# Designing a nanobody against an antibiotic biosynthesis monooxygenase

The target is an antibiotic biosynthesis monooxygenase from Spirosomataceae.

Target sequence: MITLIATITAKKDAVEAVKAALLNLVKHTIEEPGNIQYVLHQEIENPNIFRFYEQFKDQAAFEYHGQQPYIKAMASNAHLMEKPTVLTFLDLV

Starting nanobody, numbered sequentially: QVQLQESGGGLVQAGGSLRLSCAASGGRFFNTLMGWFRQAPGKEREFVAASEWYFGQTYYADSVRGRFTISRDNAKNTVYLEMNSLKPEDTAVYYCAAGRGSRDAFGDEKGYDFWGQGTQVTVSS

A model of the two together, with the target as the first chain:
Amino acid sequence: MITLIATITAKKDAVEAVKAALLNLVKHTIEEPGNIQYVLHQEIENPNIFRFYEQFKDQAAFEYHGQQPYIKAMASNAHLMEKPTVLTFLDLV
Amino acid sequence: QVQLQESGGGLVQAGGSLRLSCAASGGRFFNTLMGWFRQAPGKEREFVAASEWYFGQTYYADSVRGRFTISRDNAKNTVYLEMNSLKPEDTAVYYCAAGRGSRDAFGDEKGYDFWGQGTQVTVSS
């Protein structure tokens, strides 16, 4: 099982555009056979910061997710981002 | 053990082109951010370009924007730097770098956990 938090930091003038794009990813990702969870949060104090809690069955499922058209389409949104997406992989304790 | 192997460096005339490659092997989840830095003699190492794995987004230093193109082949865990319109000022050792995440800007070396040994690029006038 692959568990991670993805942190996305939008430019302050792009918060609504980024939120809409990320919600579209939720819609598609939850239909993936290997997706267990894909939950989007927005920080209360810093609303330009979004966090995904993501779980996939295995490494192959995570790689499949990364190859999907809706993920690849996010490349065109680089100009909306303040910082690179940060992935924090987690183990269950 | 994550290992990064650069290739493609060499000598080229000003205005010429080179393509650098960096193949990554070993480790787990190490390559969510891959990029290139360079260090000229007597200067600090500086950011050149980075490619982010999750969304495939690319980023460039202002000094190379429009002349250099970073790309990656996720199936091969390889990142490429196509360098066009080369100038003598581009002469440096080019380092491939990889990391599992960055807290700050793309050009922050702290976001890169693993480094290659470097490949020399020399641009003659």
């Amino acid at each position: 099982m692959i568990t991670l938090i993805a942190t996305i930091t939008a430019k302050k003038d792009a918060v609504e555009a980024v939120k809409a794009a990320l919600l579209n990813l939720v819609k598609h990702t939850i239909e993936e056979p290997g997706n267990i969870q894909y939950v989007l949060h927005q920080e209360i104090e810093n609303p330009n910061i979004f966090r995904f809690y993501e779980q996939f069955k295995d490494q192959a499922a995570f790689e499949y997710h990364g190859q999907q058209p809706y993920i690849k389409a996010m490349a065109s949104n680089a100009h909306l981002m303040e910082k690179p997406t940060v992935l924090t992989f987690l183990d269950l304790v | 053990q994550v290992q990064l192997q650069e290739s493609g460096g060499g000598l080229v005339q000003a205005g010429g082109s080179l393509r650098l490659s960096c193949a990554a092997s070993g480790g787990r989840f190490f390559n969510t951010l891959m990029g290139w830095f360079r260090q000229a003699p007597g200067k600090e190492r500086e950011f050149v370009a980075a490619s982010e794995w999750y969304f495939g987004q690319t980023y460039y230093a202002d000094s190379v924007r429009g002349r250099f193109t970073i790309s990656r082949d996720n199936a091969k865990n390889t990142v490429y730097l196509e360098m066009n319109s080369l100038k003598p000022e581009d002469t440096a050792v080019y380092y491939c770098a990889a990391g599992r995440g960055s807290r700050d800007a793309f050009g922050d070396e702290k976001g890169y956990d693993f480094w290659g040994q470097g490949t020399q690029v020399t641009v003659s006038s």

All structures and binding effects here are computed predictions, and none has been measured.

## CDR2 and its neighbouring loops

Step 1. Would passing over phenylalanine in place of Glu52, asparagine in place of Phe55 and threonine in place of Gly101 mean missing a better binder?

Prediction: No; binding declines sharply from the starting design, which remains the incumbent. The variant has no reliable pose. Phe55 in CDR2 normally nestles against target Ile8, Leu25, Ile71 and Met74, while Glu52 and Gly101 only graze the target. Losing that hydrophobic packing is a plausible cause, though the changes are not separated.

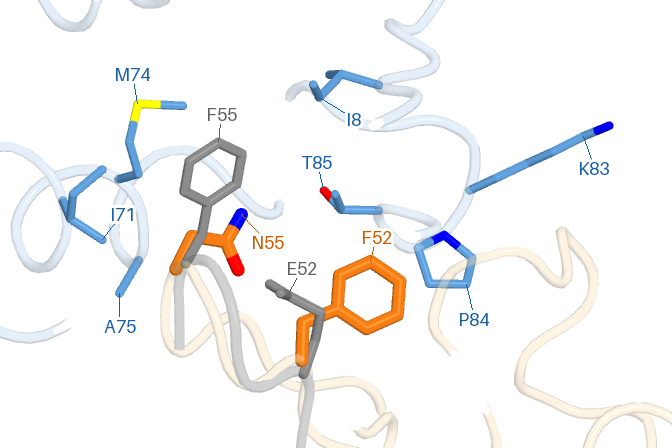
Positions 52 and 55 near target Ile71, Met74 and Pro84, with the variant overlaid on the earlier pose (old side chains gray, new orange, target blue). Dashes in these pictures mark polar contacts in a single prediction; the text goes by what most predictions agree on, which may be fewer bonds.

Step 2. Evaluate glutamine in place of Thr32, proline in place of Ser102 and tryptophan in place of Phe106: better, worse or equivalent?

Prediction: A better binder, and the new incumbent. Gln32 in CDR1 keeps threonine's packing on target Leu87 and adds a hydrogen bond to its backbone, perhaps through longer reach. In CDR3, Pro102 only brushes the target, and Trp106 retains target Pro84 while losing Lys83. No single change can take the credit.

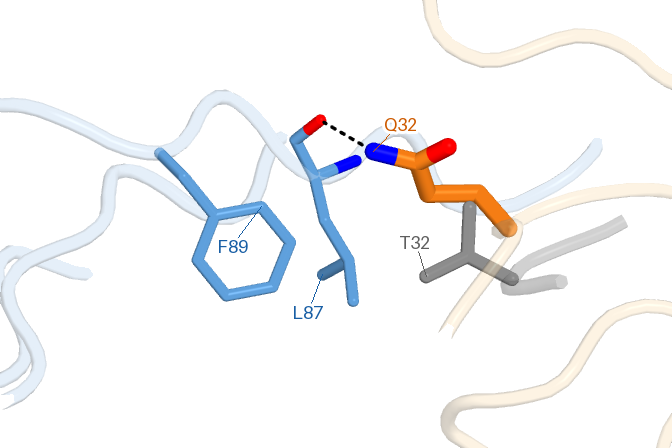
Glutamine in place of Thr32, near target Leu87 and Phe89.

Step 3. What do aspartate in place of Glu52, tyrosine in place of Trp53 and glycine in place of Thr58 do to affinity?

Prediction: They raise it, and all carry forward. The shorter Asp52 settles against target Pro84, and Tyr53 adds target Leu87 to the existing Phe62 contact. Gly58 stays peripheral. Neighbouring binder residues also gain packing, suggesting that CDR2 seats better as a whole.

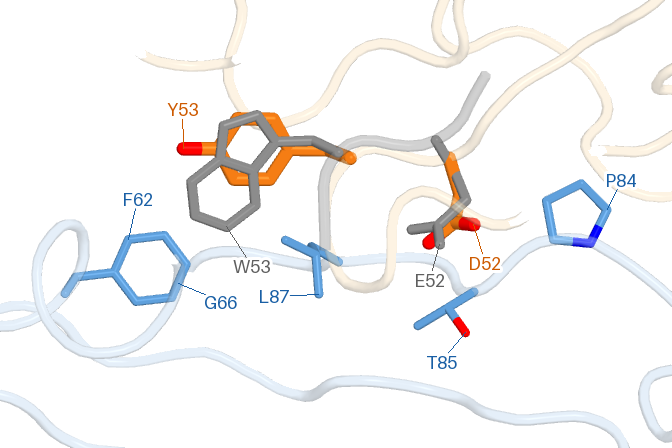
Asp52 and Tyr53 replacing glutamate and tryptophan, near target Phe62, Pro84 and Leu87.

Step 4. With arginine in place of Tyr53, asparagine in place of Gly56 and lysine in place of Tyr59, how does binding compare with the incumbent's?

Prediction: It is worse. Tyr59 lies against target Met81, Lys83 and Pro84 and hydrogen-bonds to the Lys83 backbone. Lysine gives this up and sits near target Lys11, where like charges may repel. Arg53 loses target Phe62, while position 56 remains marginal.

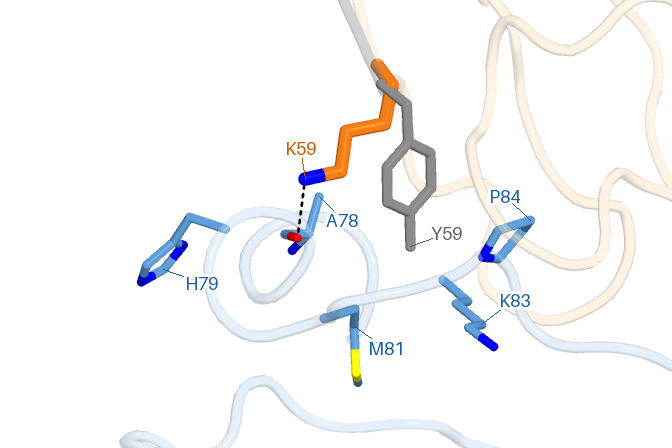
Lysine in place of Tyr59, near target Met81, Lys83 and Pro84.

Step 5. Classify binding with serine in place of Phe55 as increased, decreased or unchanged.

Prediction: Greatly decreased, with no dependable pose. This lone change isolates Phe55. A small polar side chain presumably cannot fill the hydrophobic pocket formed by target Ile8, Leu25, Ile71 and Met74.

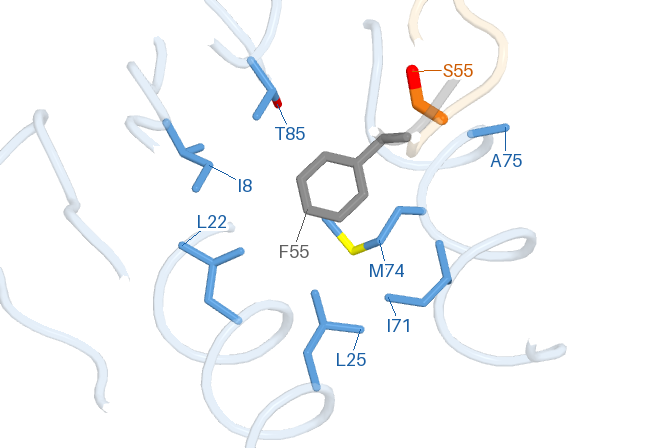
Serine in place of Phe55, among target Ile8, Leu25, Ile71 and Met74.

## Around target Pro84 and the adjoining strand

Step 6. Would skipping serine in place of Leu33 and arginine in place of Asp52 forfeit a better binder?

Prediction: No; binding falls steeply, and no convincing pose emerges. Both original residues rest on target Pro84. Serine offers less nonpolar surface, and arginine adds bulk and reverses the charge, so either could spoil the fit.

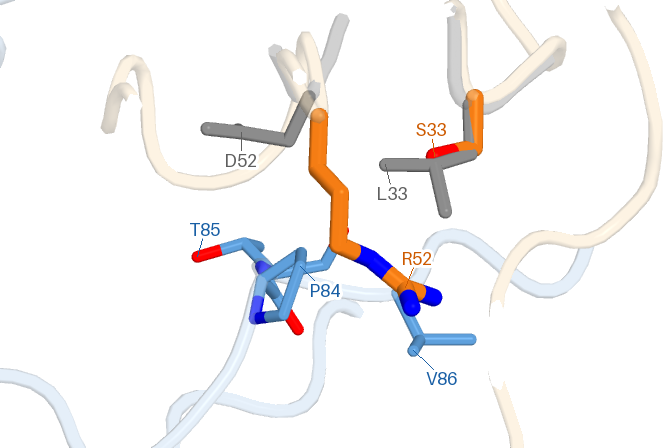
Ser33 and Arg52 replacing leucine and aspartate, overlaid on the earlier pose near target Pro84 and Thr85.

Step 7. Is the binder better, worse or equivalent with isoleucine in place of Asp52, phenylalanine in place of Asp104 and leucine in place of Trp106?

Prediction: Much worse, with the pose uncertain. Asp52 and Trp106 both pack on target Pro84, and Asp104 lies near target Lys83. Hydrophobic replacements alone evidently do not preserve this patch.

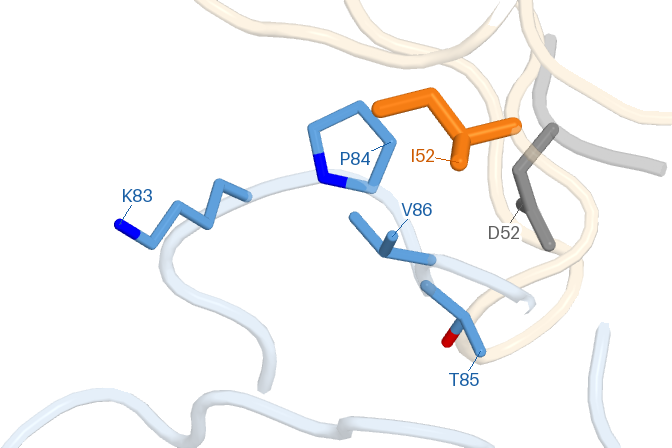
Isoleucine in place of Asp52, overlaid on the earlier pose near target Lys83, Pro84 and Thr85.

Step 8. How does serine in place of Asp52 affect affinity?

Prediction: It lowers it greatly. Ser52 makes no lasting contact, binder Leu33 leaves target Pro84, and binder Tyr53 leaves target Phe62. New hydrogen bonds from binder Phe55 and Gln57 do not compensate. Aspartate seems to position its neighbours as well as touching the target.

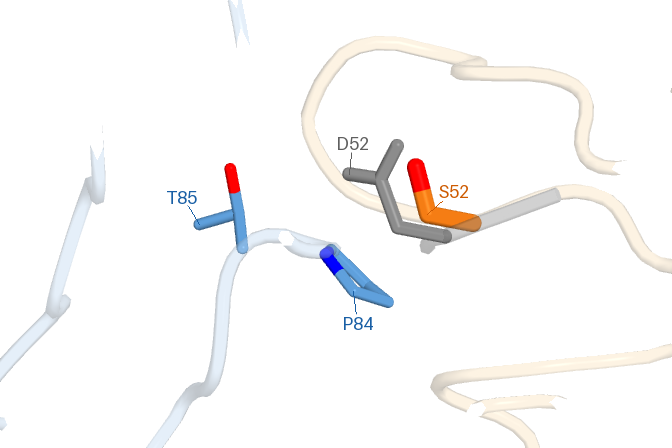
Serine in place of Asp52, near target Pro84 and Thr85.

Step 9. With lysine in place of Arg103, how does the binder compare with the incumbent?

Prediction: It binds comparably, and the incumbent stays. Packing on target Val86 fades to a light touch, suggesting that this CDR3 contact contributes little.

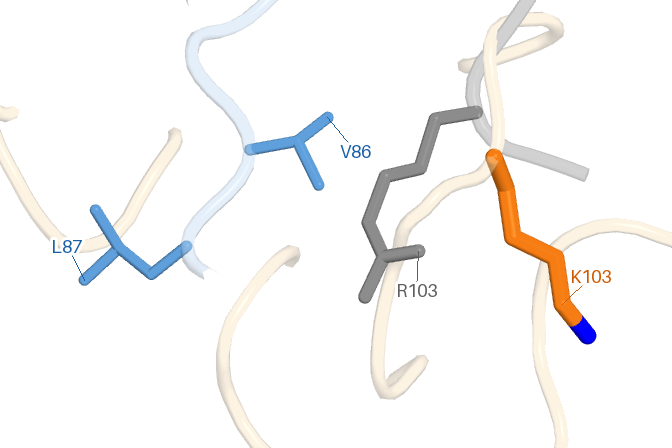
Lysine in place of Arg103, near target Val86 and Leu87.

Step 10. Is binding increased, decreased or unchanged by isoleucine in place of Phe30?

Prediction: Increased, giving a new incumbent. Phe30 in CDR1 has no persistent contact, whereas Ile30 packs on target Phe89. The compact, branched side chain may fit beside that ring more easily.

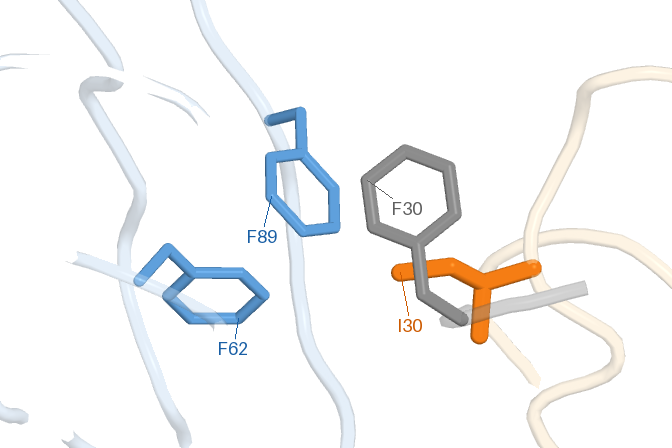
Isoleucine in place of Phe30, near target Phe62 and Phe89.

## The helical pocket and its surroundings

Step 11. Would omitting valine in place of Ile30 and aspartate in place of Phe55 mean missing a better binder?

Prediction: No; binding drops sharply, without a credible pose. Valine shortens the side chain that meets target Phe89. The likelier cause is aspartate, since burying a charge among target Leu22, Leu25, Ile71 and Met74 would be costly.

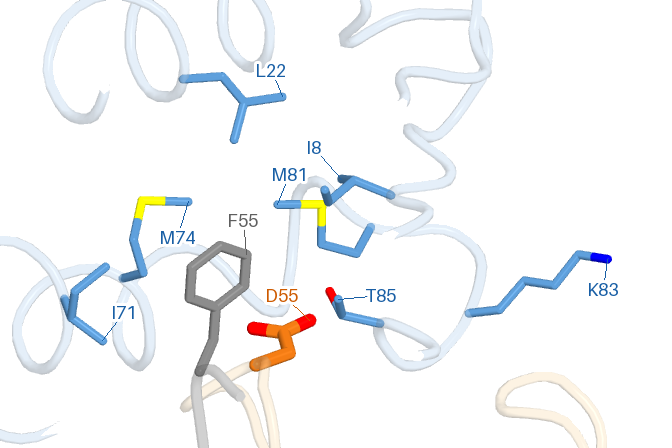
Aspartate in place of Phe55, overlaid on the earlier pose near target Leu22, Ile71 and Met74.

Step 12. Evaluate tyrosine in place of Phe55, methionine in place of Gly58 and serine in place of Asp104: better, worse or equivalent?

Prediction: A much worse binder. Tyr55 keeps most pocket contacts but loses target Leu22, and its hydroxyl may be unwelcome there. Ser104 gives up the salt bridge to target Lys83, while Met58 adds little. Binder Tyr54 also loses its hydrogen bond to target Tyr38, so several causes are possible.

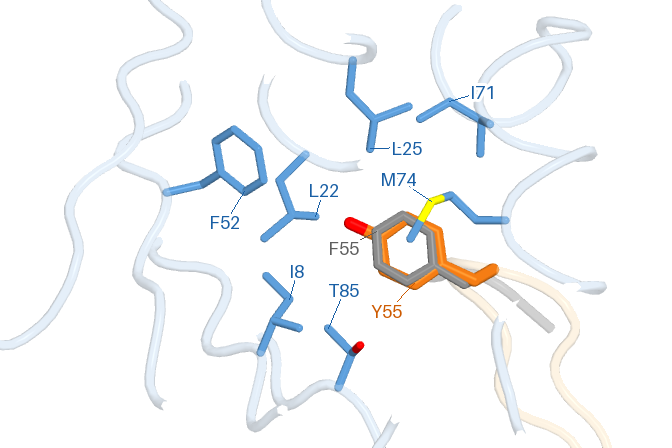
Tyrosine in place of Phe55, among target Leu22, Leu25, Ile71 and Met74.

Step 13. What happens to affinity with alanine in place of Tyr53, tryptophan in place of Gln57 and asparagine in place of Arg103?

Prediction: It falls greatly. Ala53 no longer reaches target Phe62. Trp57 packs on target Met81 but lacks glutamine's hydrogen bond to the target Met74 backbone, and position 103 remains peripheral. Binder Gln32 also leaves target Leu87, suggesting a wider shift.

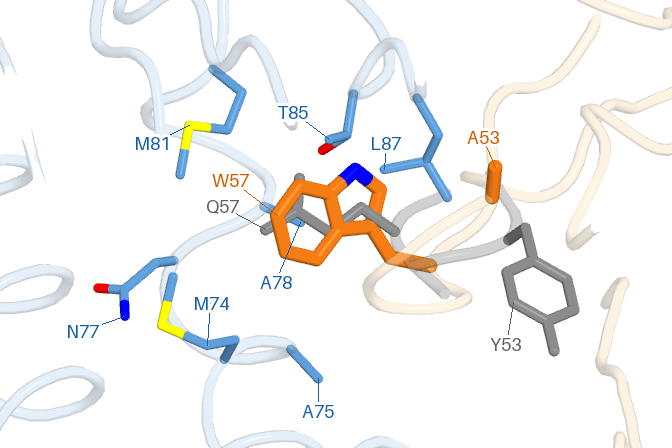
Ala53 and Trp57 replacing tyrosine and glutamine, near target Met74, Met81 and Leu87.

## Along the edges of the interface

Step 14. Given phenylalanine in place of Gln32, asparagine in place of Pro102 and leucine in place of Asp104, how does binding compare?

Prediction: It is far worse than the incumbent's. Phe32 cannot make glutamine's hydrogen bond to the target Leu87 backbone, and Leu104 cannot form a salt bridge with target Lys83. Asn102 makes only glancing contact. Binder Asn31 takes over at target Leu87, apparently without offsetting the losses.

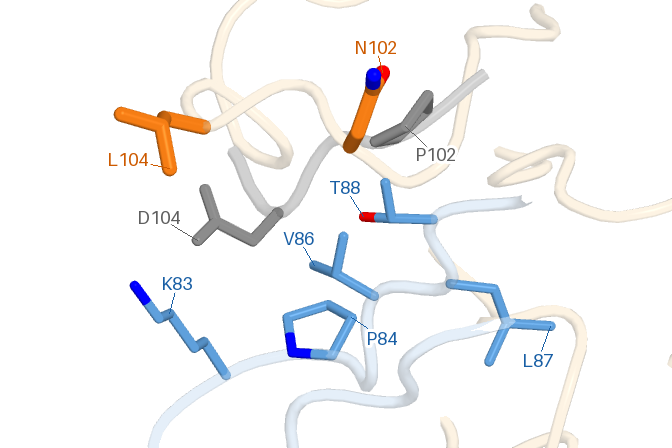
Asn102 and Leu104 replacing proline and aspartate, near target Lys83, Val86 and Leu87.

Step 15. Classify binding with serine in place of Gln57 as increased, decreased or unchanged.

Prediction: Essentially unchanged, so the incumbent stays. Serine keeps target Ala78 but gives up packing on Met74 and Ala75 and the backbone hydrogen bond. Those contacts appear dispensable.

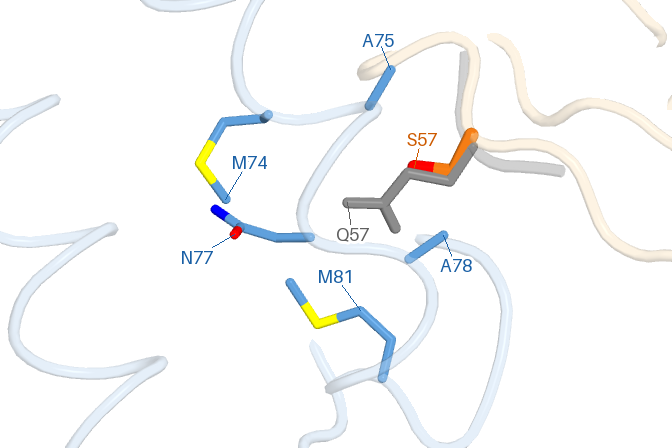
Serine in place of Gln57, near target Met74, Ala75 and Ala78.

Step 16. Would setting aside glutamate in place of Phe55, leucine in place of Gly58 and leucine in place of Arg103 cost a better binder?

Prediction: No; binding declines heavily, and the pose is unresolved. Gly58 and Arg103 scarcely meet the target, so suspicion falls on replacing the pocket's aromatic ring with a charge.

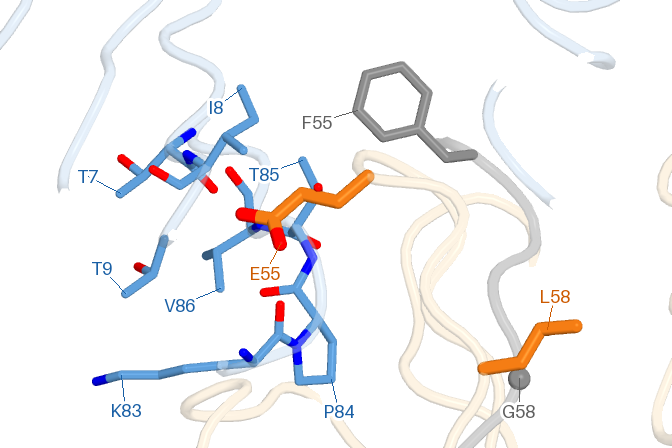
Glu55 and Leu58 replacing phenylalanine and glycine, overlaid on the earlier pose near target Ile8, Lys83 and Thr85.

Step 17. Do serine in place of Gln57 and valine in place of Gly101 make a better, worse or equivalent binder?

Prediction: A better binder, and both join the incumbent. Ser57 again keeps only target Ala78. Since it is neutral alone, the gain points to Val101, at least in this pairing. Valine merely skims target Val86, but binder Pro102 now packs on target Pro84 and Val86, so replacing flexible glycine may steady CDR3.

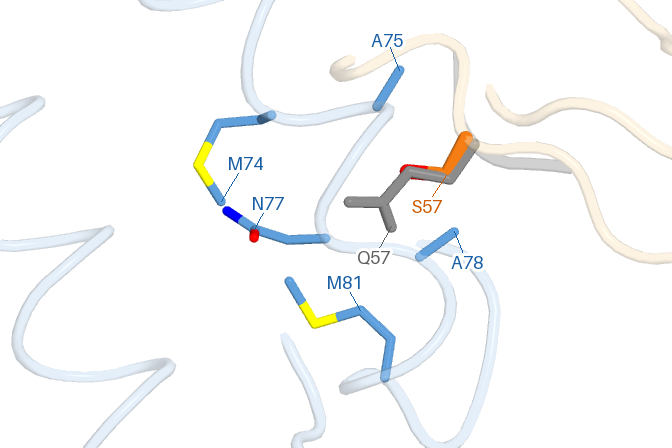
Serine in place of Gln57, beside target Met74, Ala78 and Met81.

Step 18. What do asparagine in place of Asp52, leucine in place of Tyr54 and alanine in place of Gly56 do to affinity?

Prediction: They lower it greatly, leaving no trustworthy pose. Tyr54 hydrogen-bonds to target Tyr38, Glu54 and His65, which leucine's side chain cannot do. Asn52 removes a charge beside target Pro84 and Thr85, and Ala56 may restrict the loop. Their shares are unknown.

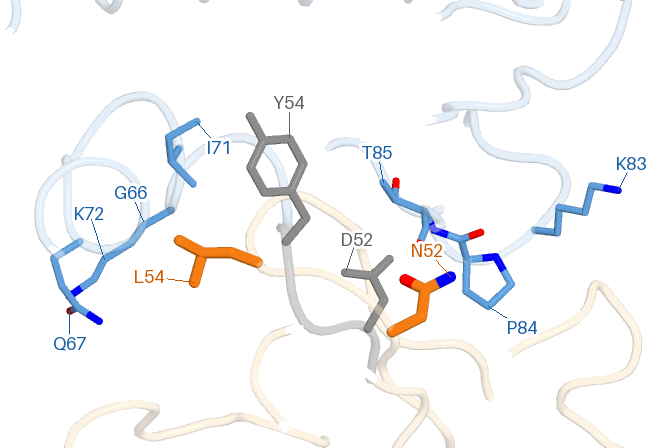
Asn52 and Leu54 replacing aspartate and tyrosine, overlaid on the earlier pose near target Ile71, Pro84 and Thr85.

Step 19. With serine in place of Arg28 and proline in place of Glu109, how does the binder compare with the incumbent?

Prediction: It binds far worse. Neither position holds a contact before or after, so direct interactions do not explain this. Binder Gln32 yields target Leu87 to binder Asn31, and Pro102 leaves target Pro84, which may reflect altered loop shapes.

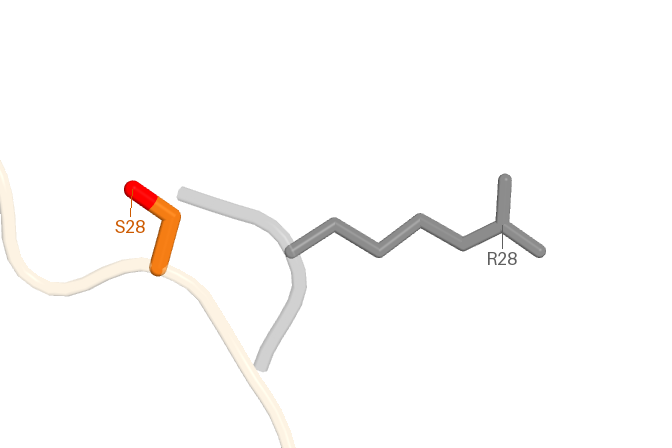
Serine in place of Arg28, with the old binder overlaid on the new pose and no target residue close enough to draw.

## What the target asks of a binder

The best design comes from step 17. It has a confidently modelled interface and is predicted to bind far better than the starting nanobody.

Final sequence: QVQLQESGGGLVQAGGSLRLSCAASGGRFINQLMGWFRQAPGKEREFVAASDYYFGSGYYADSVRGRFTISRDNAKNTVYLEMNSLKPEDTAVYYCAAGRVPRDAWGDEKGYDFWGQGTQVTVSS

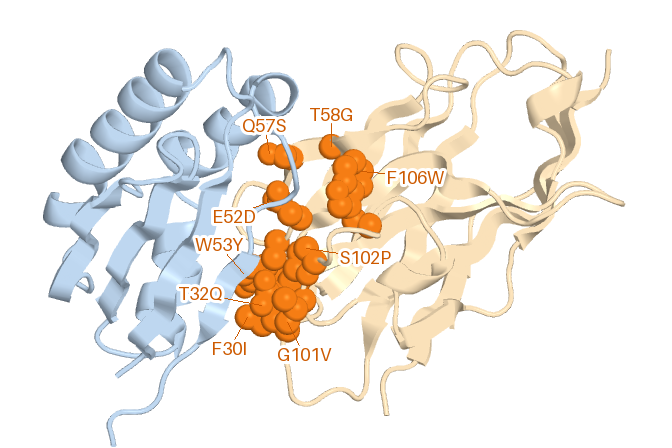
The final complex, with the target pale blue, the binder pale orange and side chains that differ from the start as orange spheres.

The predictions favor a CDR2 core with Phe55 in the hydrophobic pocket, Tyr54 bonding to target Tyr38, Glu54 and His65, and Asp52 against target Pro84 and Thr85. Single changes support Phe55 and Asp52; the case for Tyr54 rests on its contacts and a combined change.

Around that core, they favor aromatic Tyr53 on target Phe62, compact hydrophobic Ile30 on target Phe89, and Gln32 bonding to the target Leu87 backbone. Binder Leu33, Tyr59, Pro102 and Trp106 supply nonpolar surface around target Pro84, while acidic Asp104 pairs with target Lys83 and Val101 may support CDR3. Binder position 57 tolerates serine, and 103 tolerates lysine.

The predictions argue against small polar or charged residues at binder position 55 and against replacing Asp52. Less certainly, they disfavor positive charge at 59, loss of the acid at 104, and changing Arg28 and Glu109 together, even though neither steadily touches the target.